The binder covers a patch of bleomycin resistance protein where two helices lie beside a stretch of strand and loop. This surface mixes acidic, basic and polar side chains with exposed hydrophobic ones. All structures and changes in binding described here come from computation, and no experiment has checked them.

Target sequence: MERKSHLLKGIPVLASLNIKKTVDFYQTKLGFNRLGYLDDNYAVIARDNFVVHFWKCNDKIHPENTSCYVDVEDIDTLYKELKTFGVIHPNGTLKNHPYGMREFAILDLDGNLIKFGQEIEN

The starting design is a 72-residue minibinder that meets the target with two helices: QKKEEELEEVLDAIEITYSRMINLIENFLESIGENGDEKIKKFRKKEFFKIFKYYLKIFLKLIKQFIKILLQ

In silico complex, binder last:
Amino acid sequence: MERKSHLLKGIPVLASLNIKKTVDFYQTKLGFNRLGYLDDNYAVIARDNFVVHFWKCNDKIHPENTSCYVDVEDIDTLYKELKTFGVIHPNGTLKNHPYGMREFAILDLDGNLIKFGQEIEN
Amino acid sequence: QKKEEELEEVLDAIEITYSRMINLIENFLESIGENGDEKIKKFRKKEFFKIFKYYLKIFLKLIKQFIKILLQ
């Protein structure tokens, strides 16, 4: 049997000014109910197939300049869900874009940008 | 008509919150079966009850709102 390496998936590593507060935000507001690791300097949390890591930083420039993009199945249901928990900003509402994606975005508590997107089917 | 729309919006929020609570419970129960560090298991239990209480407060607030609209 030939051995062959392959990449599996990407996992974003975002910045956090306070790890426990970040985990609380993602769990309560965004529904990230699986906690894989937690201490004062690092966390690993997940929702569905999406895993995210957080490193402890001491400067807001890090989270304010960090982003990730998440592919979503049934983005309209997710948007309605997140709207219920009050995390949708008027500047990040759900829209169709000319490049063929339906998208919205949120900012987490420290300013990391999370974009959600679904391919538009015609 | 307007009353029916308000009731439906609150009912949607109730359903969403309930689904969050069920998902939280299911994920927690799955985590109990995992081998692991007692430190992480203790943190998961503490976080579970904190988040469950948070969702329960929202759920009860939405029920109260639903009843208030219904009785208008």

Each variant makes one replacement in the incumbent, the best design so far, and is compared with it.

Problem: A13, in the binder's first helix, only grazes target T84. What does A13→S do?

Solution: The replacement is predicted to be neutral, and the incumbent stays. Serine also just brushes T84, so its hydroxyl seems to add little.

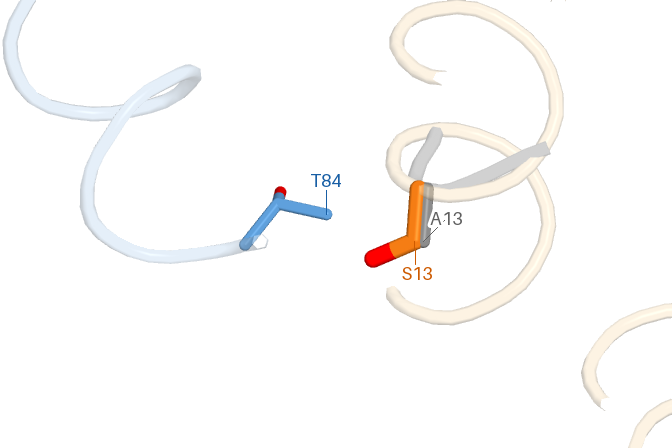
A13→S near target T84, with the old side chain in gray, the new one in orange and target residues in blue. Only one of the repeated predictions is pictured each time, with dashes for its possible hydrogen bonds; the discussion ignores those that don't recur across predictions.

Problem: Binder L24, in the first helix, packs against target N33. How does L24→A fare?

Solution: Predicted affinity is lower, so leucine is kept. Alanine hardly reaches N33, and binder I40 and R44 lose their packing against target Y37 and L35, respectively. So small a side chain may give too little support to the surrounding interface.

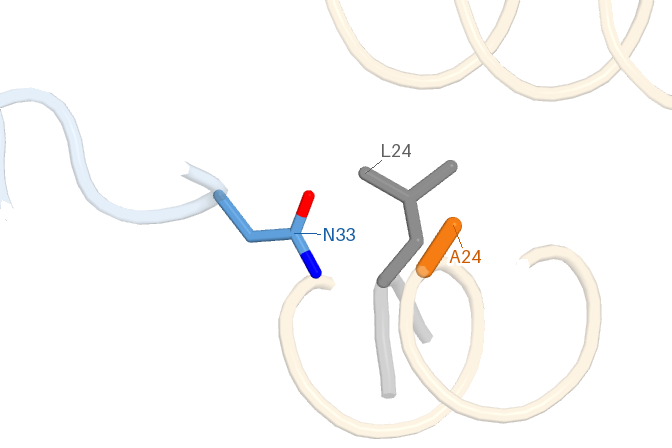
L24→A beside target N33.

Problem: In the binder's second helix, I51 rests on target Q27 and T28. What follows from I51→V?

Solution: Predicted affinity is higher, and this variant becomes the incumbent. Valine touches the same residues, so the contacts do not explain the gain. A branched side chain one carbon smaller may simply fit more comfortably against the target helix.

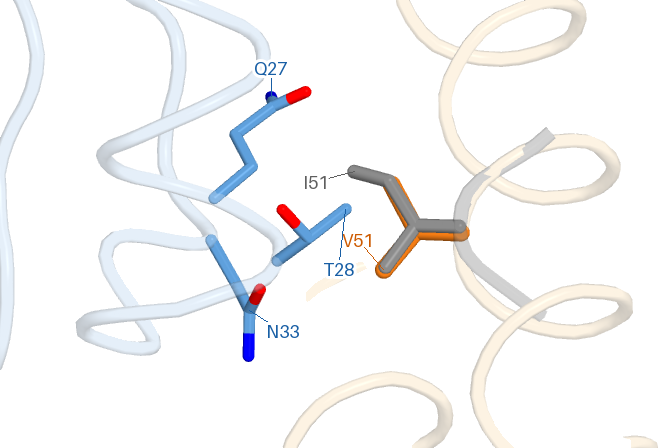
I51→V with target Q27, T28 and N33.

Problem: Binder Y54, in the second helix, lies against target T28 and hydrogen-bonds to target K29. What is the effect of Y54→E?

Solution: It is expected to hurt and is not adopted. Glutamate makes no lasting target contact, despite the nearby lysine. Binder Y55 also loses its hydrogen bond to the T28 backbone, and binder I40 leaves target L35. Tyrosine probably offers a combination of reach and flat packing surface that glutamate lacks.

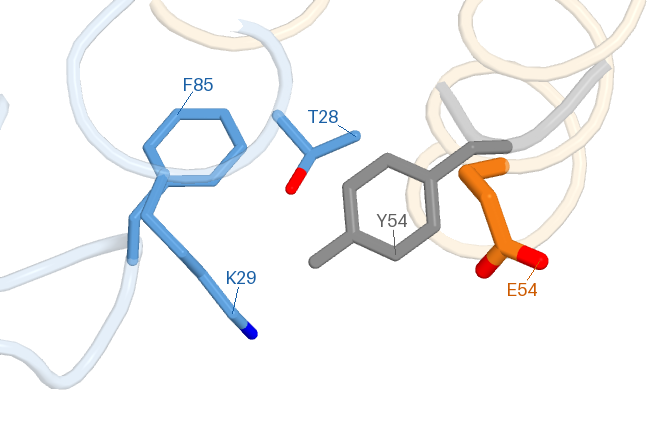
Y54→E with target T28, K29 and F85.

Problem: In the incumbent, N23 of the binder's first helix makes only glancing contact with target N33. Does N23→M change anything?

Solution: Predicted affinity is about the same, and asparagine remains. Methionine is longer and more hydrophobic, yet it too only skims N33.

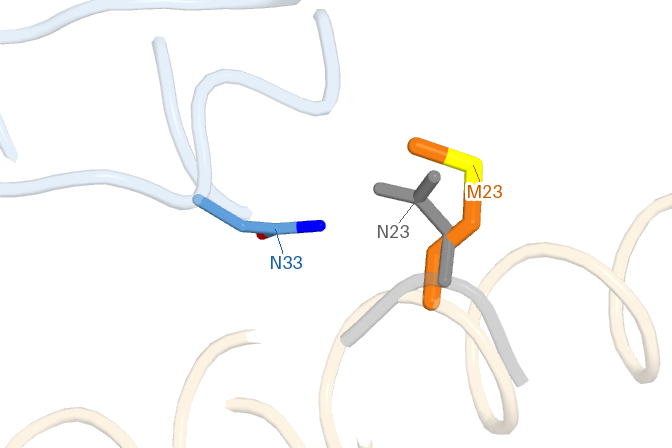
N23→M beside target N33.

Problem: Binder E47, in the second helix, just brushes target Q27, and in the starting model it lies near target D24. What comes of E47→Q?

Solution: Predicted affinity is much higher, making this the new incumbent. Glutamine hydrogen-bonds to D24 and Q27 and packs against Q27, while binder Y54 and I58 gain packing with target F85. The likely reason is that the amide keeps glutamate's shape but sheds a charge that repels D24, and can donate a hydrogen bond to it instead.

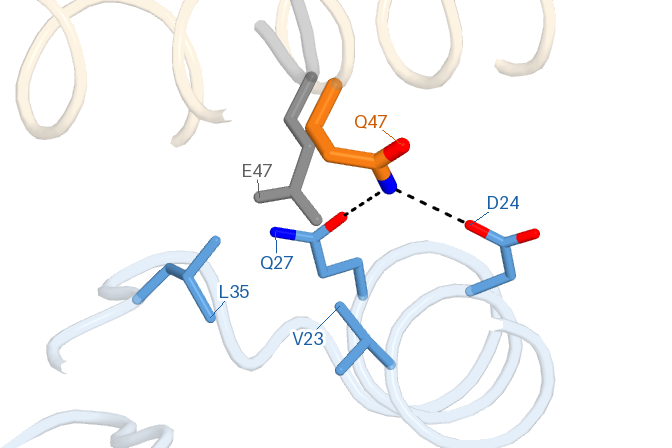
E47→Q with target V23, D24, Q27 and L35.

Problem: R44, in the binder's second helix, packs against target L35 and hydrogen-bonds to its backbone. How does R44→H compare?

Solution: It is predicted to be strongly deleterious, so arginine stays. Histidine keeps both interactions, and these contacts therefore do not explain the drop. Elsewhere, binder I40 loses target Y37, and binder Y55 loses its hydrogen bond to the target T28 backbone. The shorter, stiffer histidine may reach L35 only by shifting the helix.

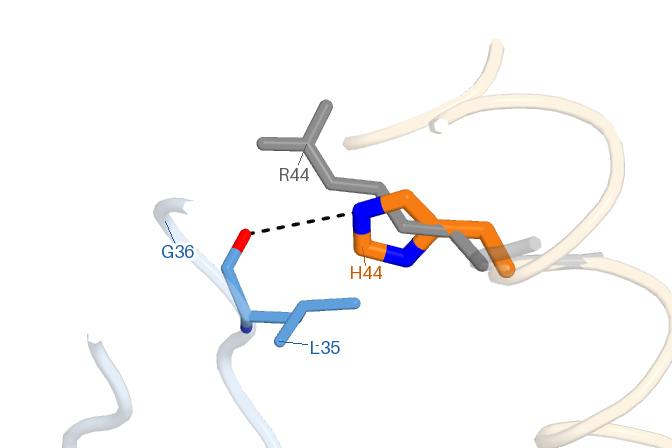
R44→H with target L35 and G36.

Problem: Binder L24 still sits against target N33. What happens with L24→V?

Solution: This replacement is predicted to be harmless but brings no gain, and the incumbent stands. Like alanine, valine scarcely touches N33, so losing that contact is unlikely to explain alanine's result by itself. Valine may retain enough hydrophobic bulk to support its neighbours.

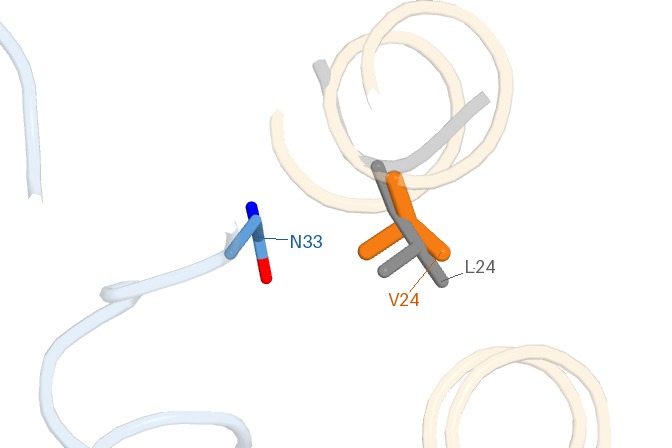
L24→V beside target N33.

Problem: In the current incumbent, binder N23 hydrogen-bonds to target N33. What does N23→F bring?

Solution: The predicted effect is neutral, and the variant is set aside. The ring packs against N33 in place of the hydrogen bond, and binder R20 picks up contact with target L30. Together with the methionine result, this suggests a tolerant position.

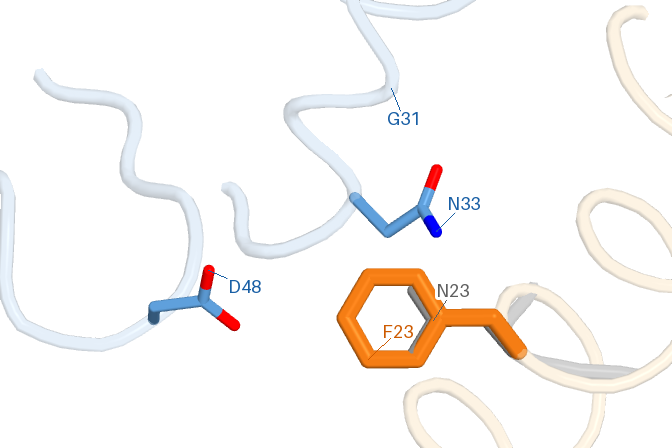
N23→F with target G31, N33 and D48.

Problem: Binder Y54 now packs against target T28 and F85 and hydrogen-bonds to target K29. What is the outcome of Y54→K?

Solution: The replacement is predicted to be harmful, and tyrosine is retained. Lysine gives up those contacts for a salt bridge with target D24. Binder Q47 loses its hydrogen bond to D24, and binder V51 no longer packs against target Q27. Since either charge does worse here, the aromatic ring and its hydroxyl are probably what suit this site.

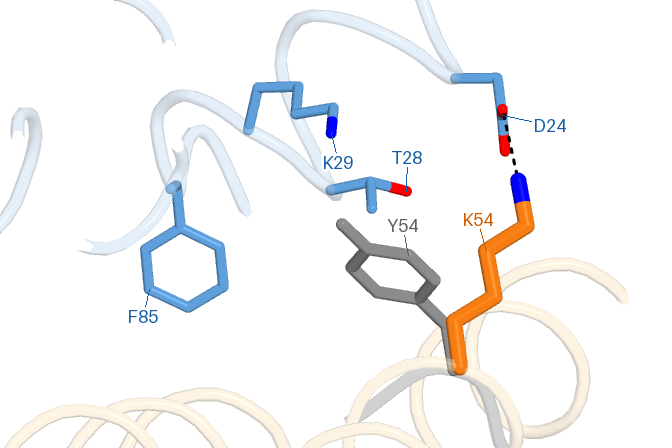
Y54→K with target D24, T28, K29 and F85.

Problem: K50, in the binder's second helix, forms a salt bridge with target D24. Where does K50→E lead?

Solution: Predicted affinity is lower, leaving the incumbent in place. Glutamate finds no stable partner on the target. Binder F43 gains contact with target V23, but binder L24 and R44 lose their packing against target N33 and L35. Turning an attraction to D24 into a possible repulsion is the likely cost.

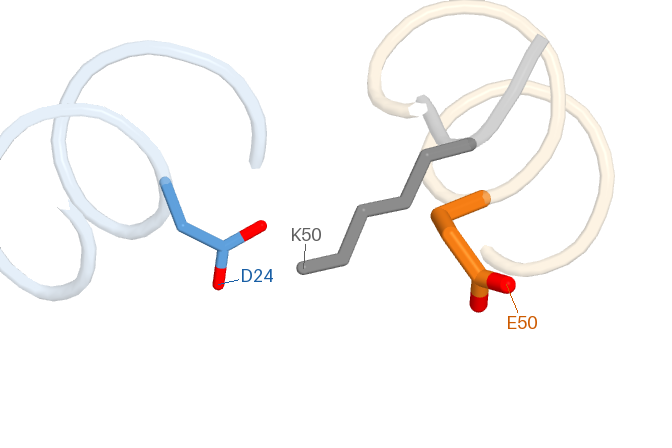
K50→E near target D24.

Problem: Binder S31, near the end of the first helix, has no consistent contact with the target. What does S31→Q do?

Solution: It is predicted to be beneficial and is carried forward as the incumbent. Glutamine packs against target R34 and hydrogen-bonds to the backbone of target L35. Binder E30 and E34 both gain salt bridges with target R34, and binder R20 gains packing with target L30, although binder Y54 and I58 lose theirs with target F85. The longer side chain plausibly spans a gap that serine cannot, securing this end of the helix against the strand.

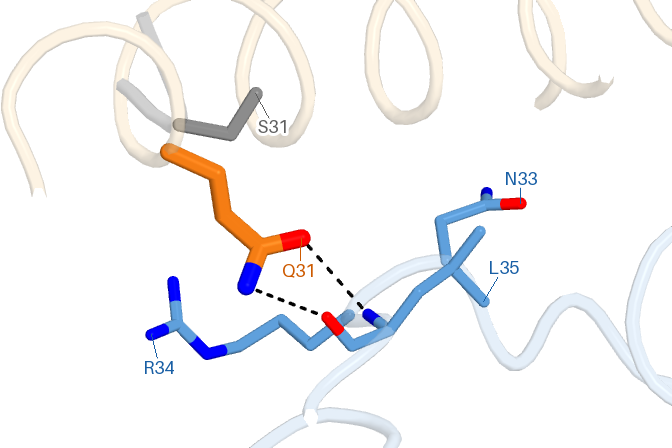
S31→Q with target N33, R34 and L35.

Problem: With Q31 in place, binder L24 continues to pack against target N33. How does L24→F fare?

Solution: Phenylalanine is expected to hurt, so leucine stays. The ring contacts target Q27 as well as N33, and binder Y54 and I58 regain target F85. However, binder N27, I40 and R44 lose packing against target R34, G36 and L35, respectively. The extra bulk may tilt the binder away from the strand, which would make a medium-sized side chain the best fit.

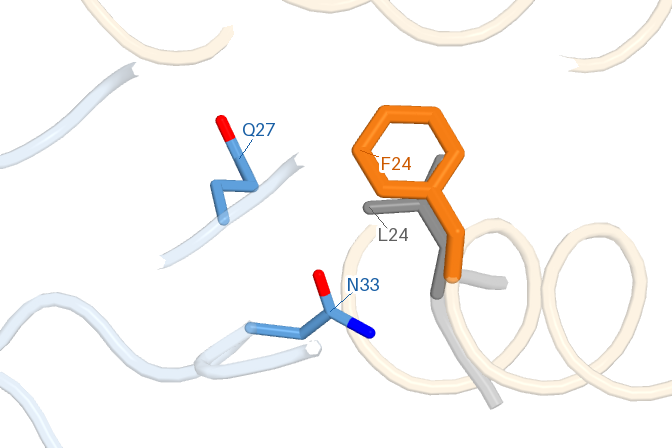
L24→F with target Q27 and N33.

Problem: I58, in the binder's second helix, now only grazes target F85. What is the result of I58→L?

Solution: Predicted affinity is essentially unchanged, and isoleucine is kept. Leucine is just as marginal against F85, as might be expected of a similar hydrophobic side chain. Binder K46 comes near the like-charged target K20 without evident cost.

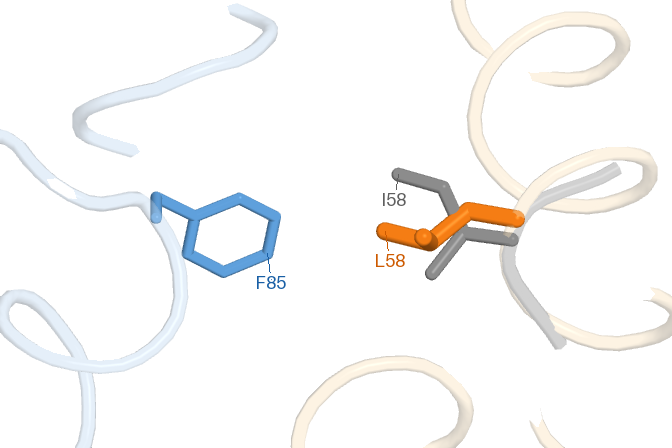
I58→L near target F85.

Problem: Binder T17, in the first helix, lightly touches target F85. What about T17→V?

Solution: The replacement is predicted to be neutral and is not taken up. Valine swaps a hydroxyl for a methyl group but still makes little contact with F85. Binder Q47 gains packing against target Q27, apparently to little effect.

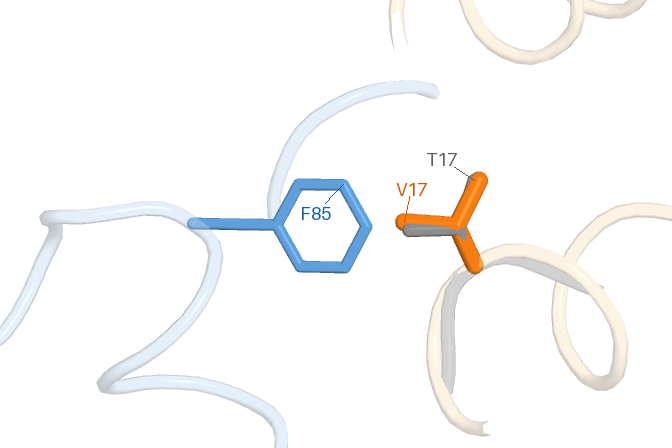
T17→V near target F85.

Problem: F49, in the binder's second helix, makes no lasting contact with the target. Does F49→I matter?

Solution: Predicted affinity holds level, and the incumbent remains. Isoleucine also stays clear of the target, which probably explains why the exchange makes so little difference.

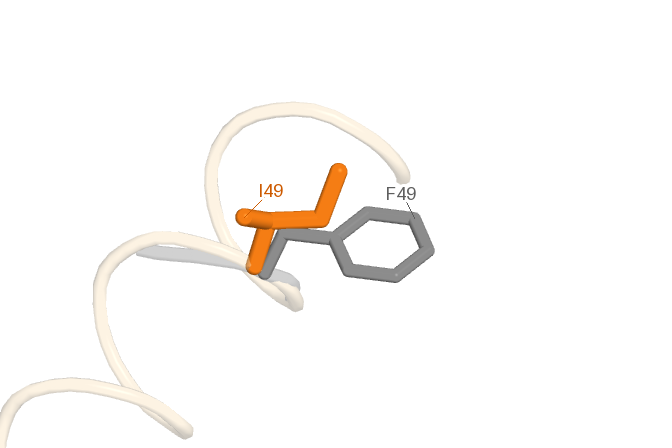
F49→I, with no target residue close enough to be drawn.

Problem: E34, in the loop between the binder's helices, forms a salt bridge with target R34. What follows from E34→R?

Solution: It is predicted to be deleterious, and glutamate is retained. The new arginine has no steady partner on the target. Binder E30 also loses its salt bridge with target R34, and binder Q47 loses its packing against target L35. A positive charge facing the target's arginine probably unsettles this whole corner.

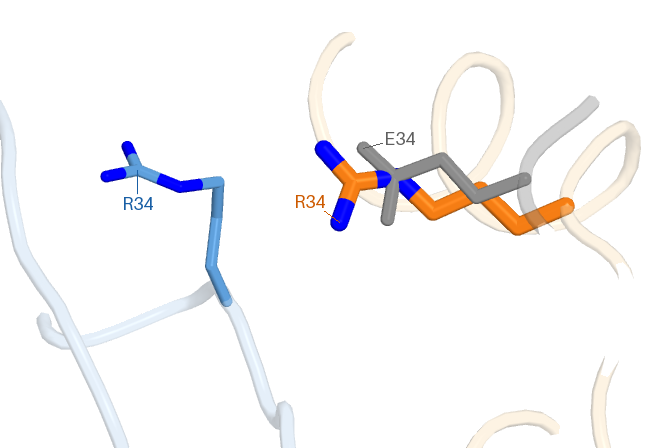
Binder E34→R near target R34.

The best design overall carries I51→V, E47→Q and S31→Q. Its predicted affinity is much higher than that of the starting design, and its interface is modelled with confidence.

Final sequence: QKKEEELEEVLDAIEITYSRMINLIENFLEQIGENGDEKIKKFRKKQFFKVFKYYLKIFLKLIKQFIKILLQ

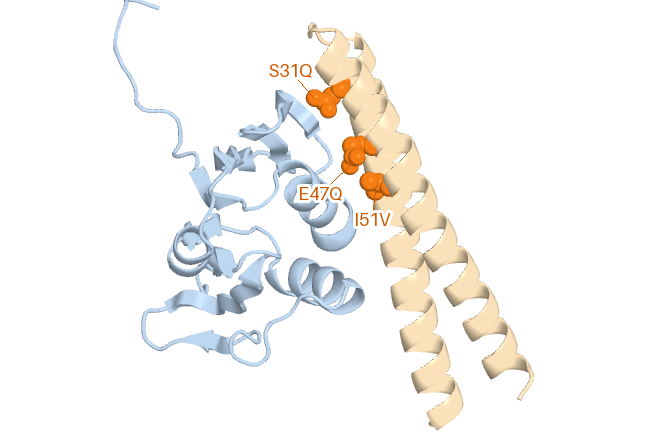
The whole final complex, with the target in pale blue, the binder in pale orange and the side chains that differ from the start as orange spheres.

Against the target helix bearing D24, Q27, T28 and K29, the predictions favor a neutral amide at binder position 47, a positive charge at 50, a compact valine at 51 and tyrosine at 54. Along the target strand, they favor arginine at binder position 44 and glutamine at 31, both reaching the L35 backbone, and an acid at binder position 34 facing target R34. Binder position 24 does best with a medium-sized aliphatic side chain, while 13, 17, 23, 49 and 58 tolerate the replacements tried.

Other binder residues carry the modelled interface but are not varied, so their preferences remain open. D12 and I16 meet the target helix around K80 to T84. R20 pairs with target E81, and both R20 and Y55 hydrogen-bond to the target backbone around T28. E30 pairs with target R34, while I40 and F43 cover the target strand from L35 to L38.

The predictions argue against acids near target D24, a positive charge opposite target R34, either charge in place of binder Y54, histidine in place of binder R44, and a very small or bulky aromatic side chain at binder position 24.